The target was a bacterial DUF1931 family protein.

Target sequence: MPVMGAARFERFFRMAASLDVDKSDLKRYDEFLDAKIHDLFVVAKATAKANGRDVIEPSDLPVTKGLQERMHEFHKLDEDLDVAPLIEQLLARPALEITISEDTEARLPAIAGGLSVALAQAFKIIDPRVKNPGSAEWDHVFRMFELLL

Starting minibinder: SMVARDLAEQRREKRRYLEKYRRIRERLLEFVDEKGRERGFSPEENAAHRRKYERAPAGIKADLLQRFQNIERLLAARLEEERRRARQ

The predicted pose of the binder on its target:
């Protein structure tokens, strides 16, 4: 699985933002997805509780207009790339002491796909000529995403 | 009550976010300037690059603030309903 997953990971970044990522960056990407999904659930838990519920529903997830736009972009890219299965295998379930509905779980691969497009594009926002992002570029992008949540 | 505690907690989270945003933003702009120097941007190109970068984080901040405000409104409404019932 790592060899096939690594190839899809690399092709995704190439097609999404003209980036040549290394297969060693796959661990950073996985950590990014885990951290951002956790951050979304923290907000979703607060929203569910504010509505008097002990279960997270899809509307509780803080999906902004910008994230929805990135999700649409991801769906178009994924028609040819078939990256969604890799994303599903990478997603981890945070322990948040609250039930997550089946409908909410079904939304997570698409949301993670949108976050992945946003991540790829962020490299070009910081440096429009970057092609092979190194550790410094990954660190800068992660700091940018700390401002998202 | 639990609702009052949840509202106070949500307000603290919003304050923590705004403080974090202020601390991080200046360091991110330093990185943007450093990359512009590495790429040989003219002053005009660098100014355009900074504006594009600043606009992106500002848009995201507005979306997150809207989410915090929505949660606060829901909790405040529940607290008022809780207090209304207690007066019966």
């Amino acid at each position: 699985m790592p060899v096939m997953g690594a190839a899809r990971f690399e092709r995704f970044f190439r097609m999404a933002a003209s980036l040549d990522v290394d297969k060693s960056d796959l661990k950073r990407y996985d950590e990014f997805l885990d951290a951002k999904i956790h951050d979304l659930f923290v907000v979703a838990k607060a929203t569910a509780k504010a509505n008097g519920r002990d279960v997270i529903e899809p509307s509780d997830l803080p999906v902004t207009k910008g994230l929805q736009e990135r999700m649409h972009e991801f769906h178009k890219l994924d028609e040819d790339l078939d990256v969604a299965p890799l994303i599903e295998q990478l997603l981890a379930r945070p322990a948040l002491e609250i039930t997550i509905s089946e409908d909410t779980e079904a939304r997570l691969p698409a949301i993670a796909g949108g976050l992945s497009v946003a991540l790829a594009q962020a490299f070009k926002i910081i440096d429009p000529r970057v092609k092979n992002p190194g550790s410094a570029e990954w660190d800068h992008v992660f700091r940018m995403f700390e401002l998202l949540l | 009550s639990m609702v009052a505690r949840d509202l106070a907690e949500q307000r603290r989270e919003k304050r923590r976010y705004l403080e974090k945003y202020r601390r991080i933003r200046e360091r991110l702009l330093e990185f943007v300037d450093e990359k512009g120097r590495e790429r040989g941007f003219s002053p005009e190109e660098n100014a355009a690059h900074r504006r594009k970068y600043e606009r992106a984080p500002a848009g995201i901040k507005a979306d997150l603030l809207q989410r915090f405000q929505n949660i606060e409104r829901l909790l405040a409404a529940r607290l008022e309903e809780e207090r209304r019932r207690a007066r019966q």

All structures and effects on binding described here were computationally predicted, and none was measured in a laboratory.

## Design 1: K35L

Binder Lys35, on helix 1, lay against target Asp127 and formed a salt bridge with Glu137. With K35L, predicted binding worsened, and the starting design remained the baseline. The complex could not be modelled reliably, but leucine cannot pair with a carboxylate, which plausibly mattered at this acidic patch.

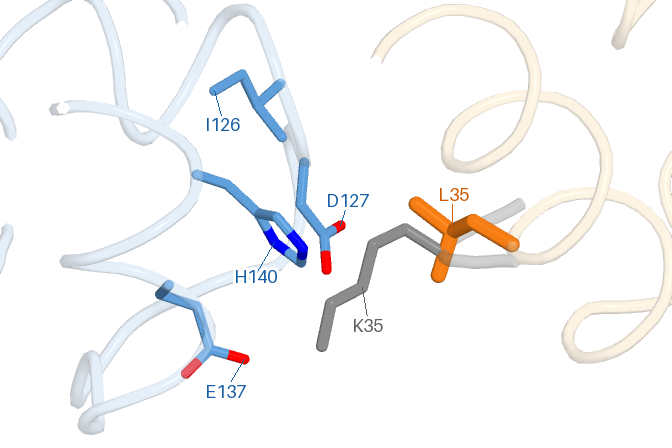
K35L near target Asp127 and Glu137, with the old side chain gray, the new one orange and target residues blue. Dashes in these pictures mark polar contacts in a single prediction; the discussion ignores those that don't recur across predictions.

## Design 2: Y53A

Tyr53, on binder helix 2, rested on target Ile125, Ile126 and Met144. Y53A was favorable for predicted binding and entered the baseline. Alanine only grazed Ile125, while binder Lys20 and Arg67 gained hydrogen bonds to the target backbone at Leu149 and Asp60, respectively. The bulky ring may have kept the binder from settling closer.

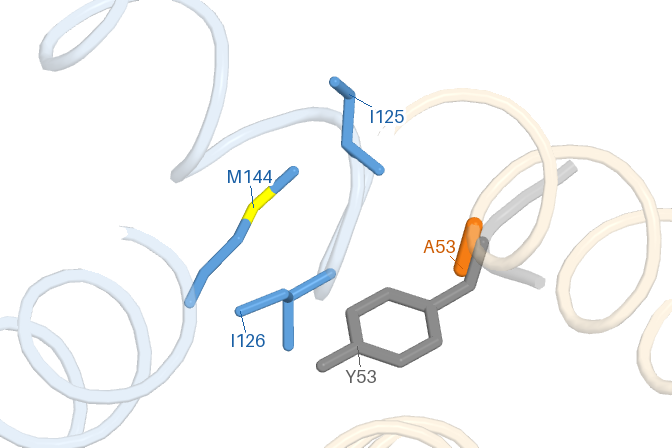
Y53A beside target Ile125, Ile126 and Met144.

## Design 3: D63Y and R67Y

On helix 2, binder Asp63 touched target Thr64 and hydrogen-bonded to the Lys65 backbone. Binder Arg67 touched target Val43 and Pro62 and bonded to the backbone from Ser59 to Leu61. The D63Y/R67Y variant was predicted to be weaker than the baseline and was dropped. Both tyrosines contacted Pro62, but neither kept those hydrogen bonds, a possible cause that cannot be assigned to either mutation alone.

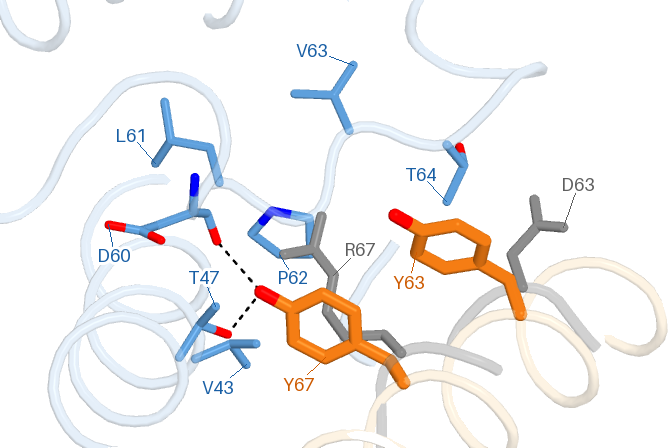
D63Y and R67Y near target Val43 and Asp60 through Thr64.

## Design 4: I60K

Binder Ile60, on helix 2, lightly brushed target Leu147 and Leu148. The modelled interface with I60K was worse, so the baseline stood. Lysine lay against Leu148, while binder Lys20 exchanged its hydrogen bonds to the target backbone for a salt bridge with Glu146. A charge probably suited these leucines poorly.

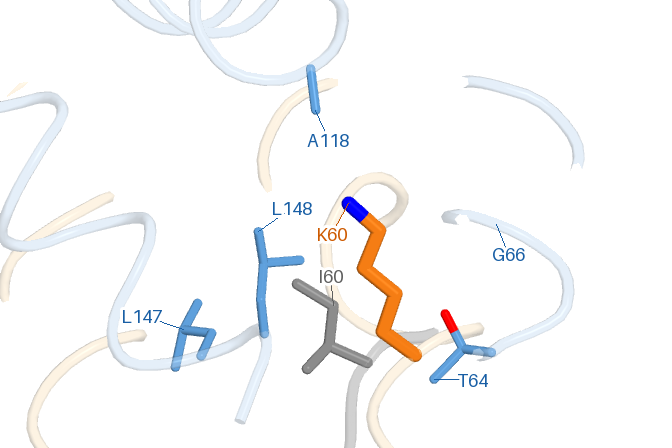
I60K beside target Leu147 and Leu148.

## Design 5: K35M

Binder Lys35 still touched target Asp127 and paired with Glu137. K35M was predicted to lower affinity sharply and was discarded. No dependable binding arrangement emerged. Methionine approximates lysine's length and flexibility, so this result, together with the leucine variant, pointed to a need for the positive charge.

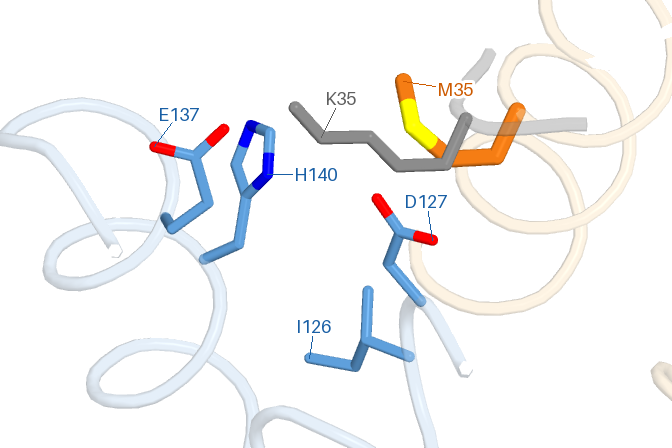
K35M near target Asp127, Glu137 and His140.

## Design 6: L74Y

Leu74, late in binder helix 2, sat on target Ala50. The computed consequence of L74Y was weakened binding, and leucine stayed. Tyrosine still reached Ala50, but binder Tyr17 and Leu64 lost packing against target Leu147 and Leu148, and binder Arg78 lost its hydrogen bond to target Lys49. The larger ring may have shifted the binder.

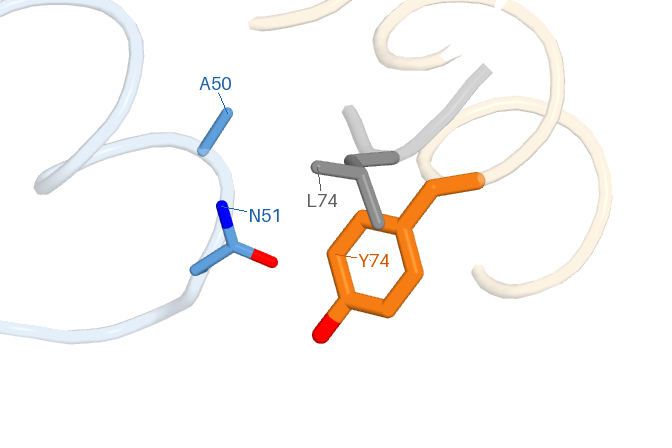
L74Y beside target Ala50 and Asn51.

## Design 7: Y21I

Binder Tyr21, on helix 1, leaned on target Leu147. Predicted binding worsened with Y21I, leaving the baseline unchanged. Isoleucine kept that contact, but binder Pro57 lost its own with Leu147, and binder Lys20 and Arg39 lost hydrogen bonds. A shorter, branched side chain perhaps supported this region less well than the ring.

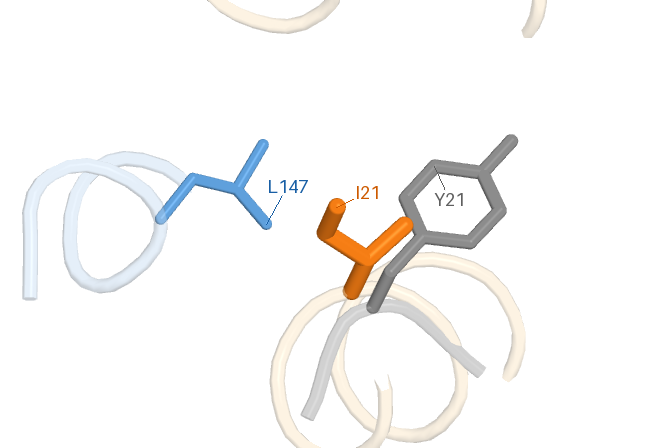
Y21I beside target Leu147.

## Design 8: E34H

Glu34, on binder helix 1, had no persistent contact with the target. E34H was neutral for predicted binding and was not kept. Histidine found no regular partner either, which probably explained the tolerance, although binder Arg67 lost its bond to the backbone of target Asp60.

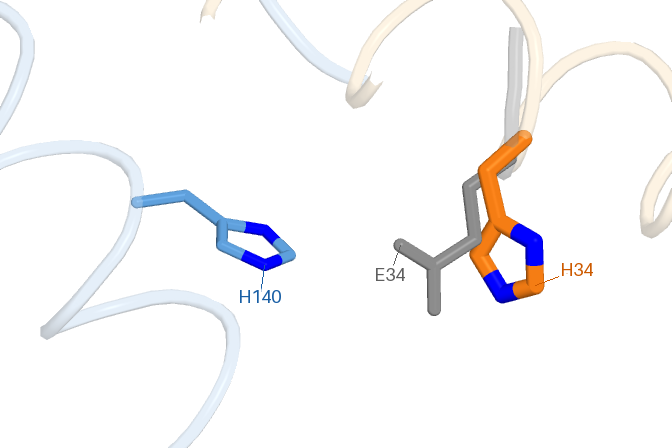
E34H with target His140.

## Design 9: R78I

Binder Arg78, toward the end of helix 2, hydrogen-bonded to the backbone of target Lys49. Built from the baseline, the R78I variant was predicted to be far weaker and was set aside. It could not be placed on the target with confidence. Isoleucine's side chain cannot donate a hydrogen bond, so this end may have lost an anchor.

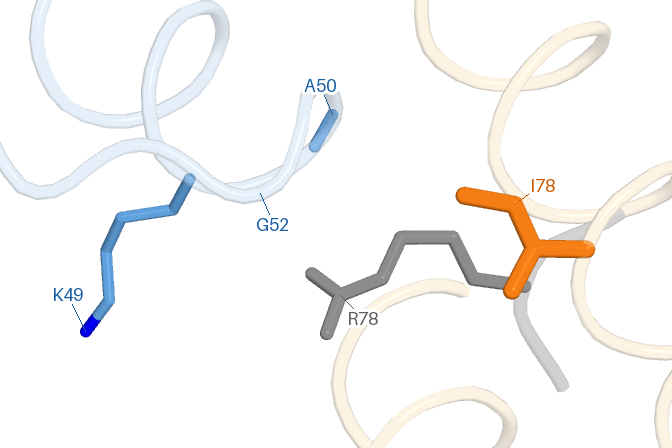
R78I near target Lys49, Ala50 and Gly52.

## Design 10: R23E and L74P

Binder Arg23, on helix 1, lacked a regular partner, while Leu74 touched target Ala50. With R23E and L74P, the modelled interface about equalled the baseline's, and neither was retained. Glu23 stayed unengaged, and Pro74 contacted target Ala50 and Asn51. Proline usually strains a helix, but a new bond from binder Arg78 to the Ala50 backbone may have helped offset this and the hydrogen bonds lost by binder Tyr17 and Lys20.

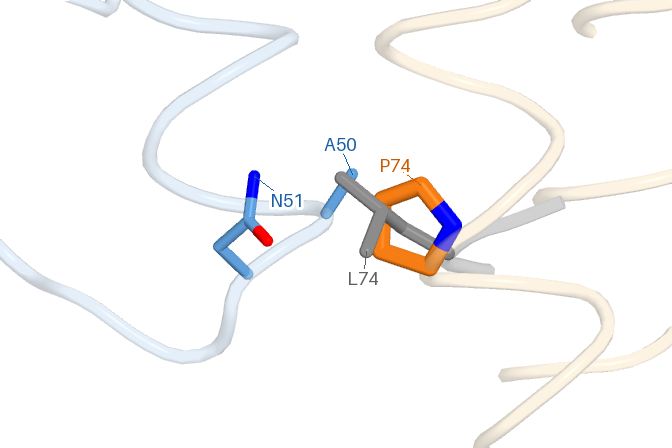
L74P beside target Ala50 and Asn51.

## Design 11: L64R

Binder Leu64, on helix 2, contacted target Thr64 and Leu148. L64R was predicted to preserve affinity, and the baseline was unchanged. Arginine lay against target Leu149, and binder Phe31 gained contacts with target Ile126 and Glu137. Losses at binder Lys20, Arg39 and Phe41 may have cancelled those gains.

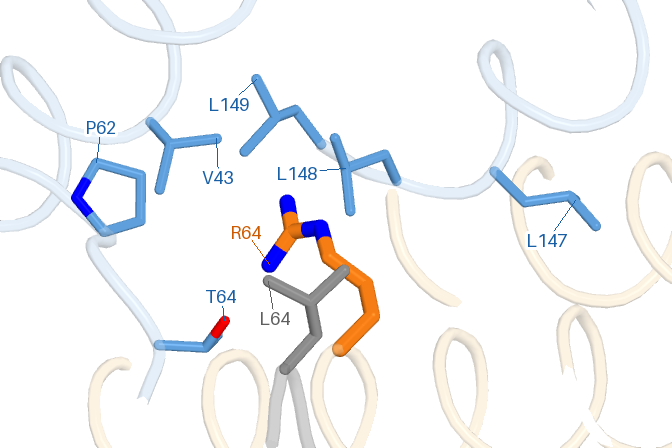
L64R near target Thr64, Leu148 and Leu149.

## Design 12: K20F and R67A

Binder Lys20, on helix 1, hydrogen-bonded to the target backbone at Glu146 and Leu149, as Arg67 did from Ser59 to Leu61. The computed consequence of K20F with R67A was greatly weakened binding, and both were dropped. No convincing complex emerged. Removing hydrogen-bond donors from both helices was a plausible cause, though each mutation's share was unknown.

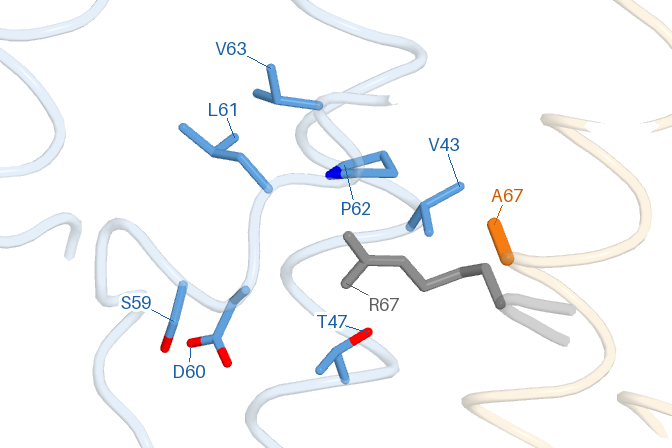
R67A near target Val43 and Ser59 through Pro62.

## Design 13: R27E

Arg27, on binder helix 1, sat close to the similarly charged target Arg143. With R27E, predicted binding improved greatly, and the mutation joined Y53A in the baseline. Glu27 formed a salt bridge with Arg143, and binder Phe31 gained contact with target Ile126. Turning repulsion into attraction most likely explained the gain, outweighing a lost backbone hydrogen bond between binder Arg39 and target Arg129.

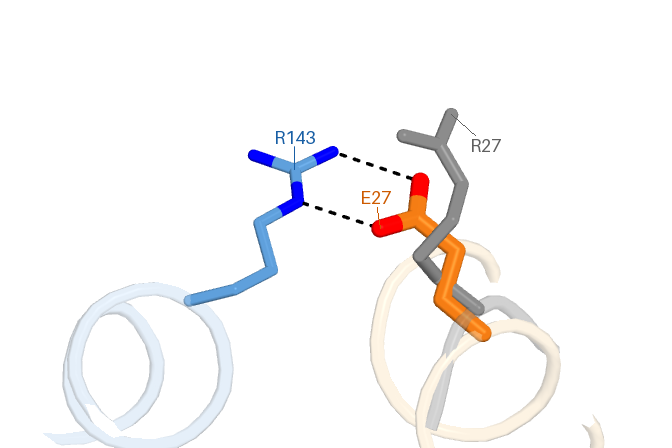
R27E beside target Arg143.

## Design 14: K20H and R23D

Binder Lys20 bonded to the target backbone at Glu146 and Leu149, and binder Arg23 now lay near target Arg143. K20H with R23D was neutral for predicted binding and was not carried forward. His20 hydrogen-bonded to Glu146, while Asp23 had no lasting partner. Relief of repulsion may have balanced the lost bond to Leu149.

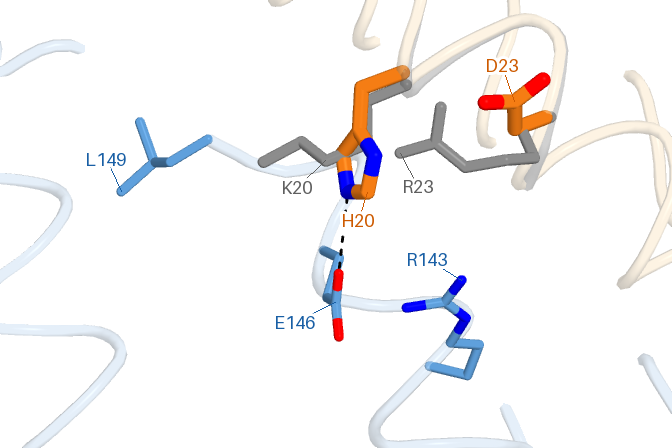
K20H and R23D with target Arg143, Glu146 and Leu149.

## Design 15: V32K and R39K

On binder helix 1, Val32 skimmed target Ile125 and Ile126, while Arg39 paired with target Asp127 and lay against Arg129. The V32K/R39K variant was predicted to be far weaker than the baseline and was discarded. Its placement was uncertain. A charge beside the isoleucines, the loss of arginine's broad guanidinium group, or both could have been responsible.

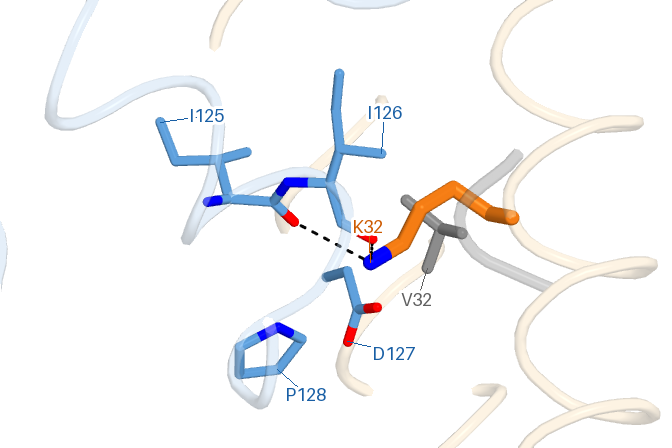
V32K near target Ile125 through Pro128.

## Design 16: L64R and R67I

Binder Leu64 touched target Thr64, Leu148 and Leu149, while binder Arg67 touched target Pro62 and bonded to the Leu61 backbone. With L64R and R67I, the modelled interface was better than the baseline's, and both were kept. Arg64 rested on Leu149, Ile67 covered Pro62 and Thr64, and binder Phe31 gained target Ala136 and Glu137. Compact nonpolar packing may have repaid the lost hydrogen bond. L64R had been neutral on an earlier baseline, but R67I was never tried alone, so the gain may have required both.

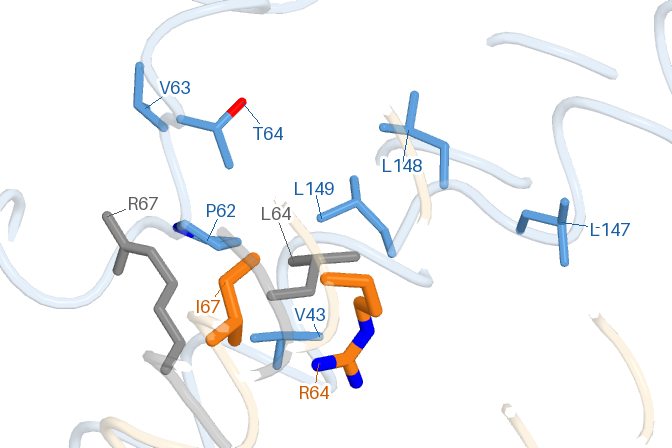
L64R and R67I near target Pro62, Thr64 and Leu149.

## The best design and what the target wants

Design 16, carrying R27E, Y53A, L64R and R67I, was the best overall, with a confidently modelled interface and far better predicted binding than the start.

Final sequence: SMVARDLAEQRREKRRYLEKYRRIREELLEFVDEKGRERGFSPEENAAHRRKAERAPAGIKADRLQIFQNIERLLAARLEEERRRARQ

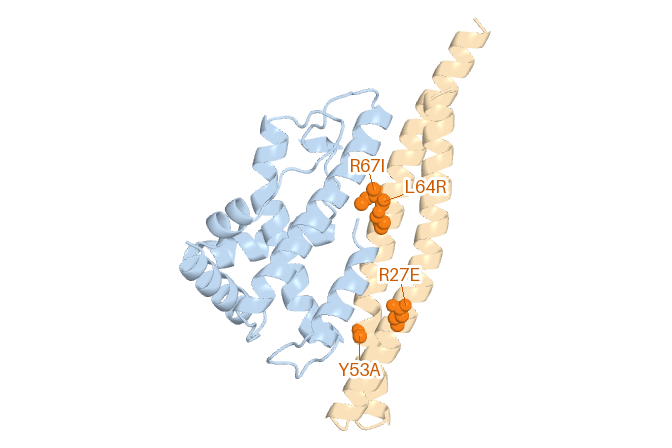
The final complex, with the target pale blue, the binder pale orange and the mutated side chains as orange spheres.

The predictions favor complementary charges on binder helix 1: glutamate at 27 facing target Arg143, lysine at 35 facing Glu137 and, less certainly, arginine at 39 facing Asp127. Across the target's hydrophobic surface of Ile125, Ile126, Met144, Leu147 and Leu148, they favor nonpolar packing from binder Leu28, Phe31, Val32 and Ile60, with an aromatic ring at 21 and a small residue at 53. Further along helix 2, they favor Arg64 together with Ile67, modest bulk at 74 and a hydrogen-bond donor at 78. A donor at binder position 20 also appears useful near target Glu146.

The predictions argue against a positive charge at binder position 27, nonpolar replacements at 35 or 78, lysine at 60, and tyrosine at 53, at 74, or at 63 and 67 together.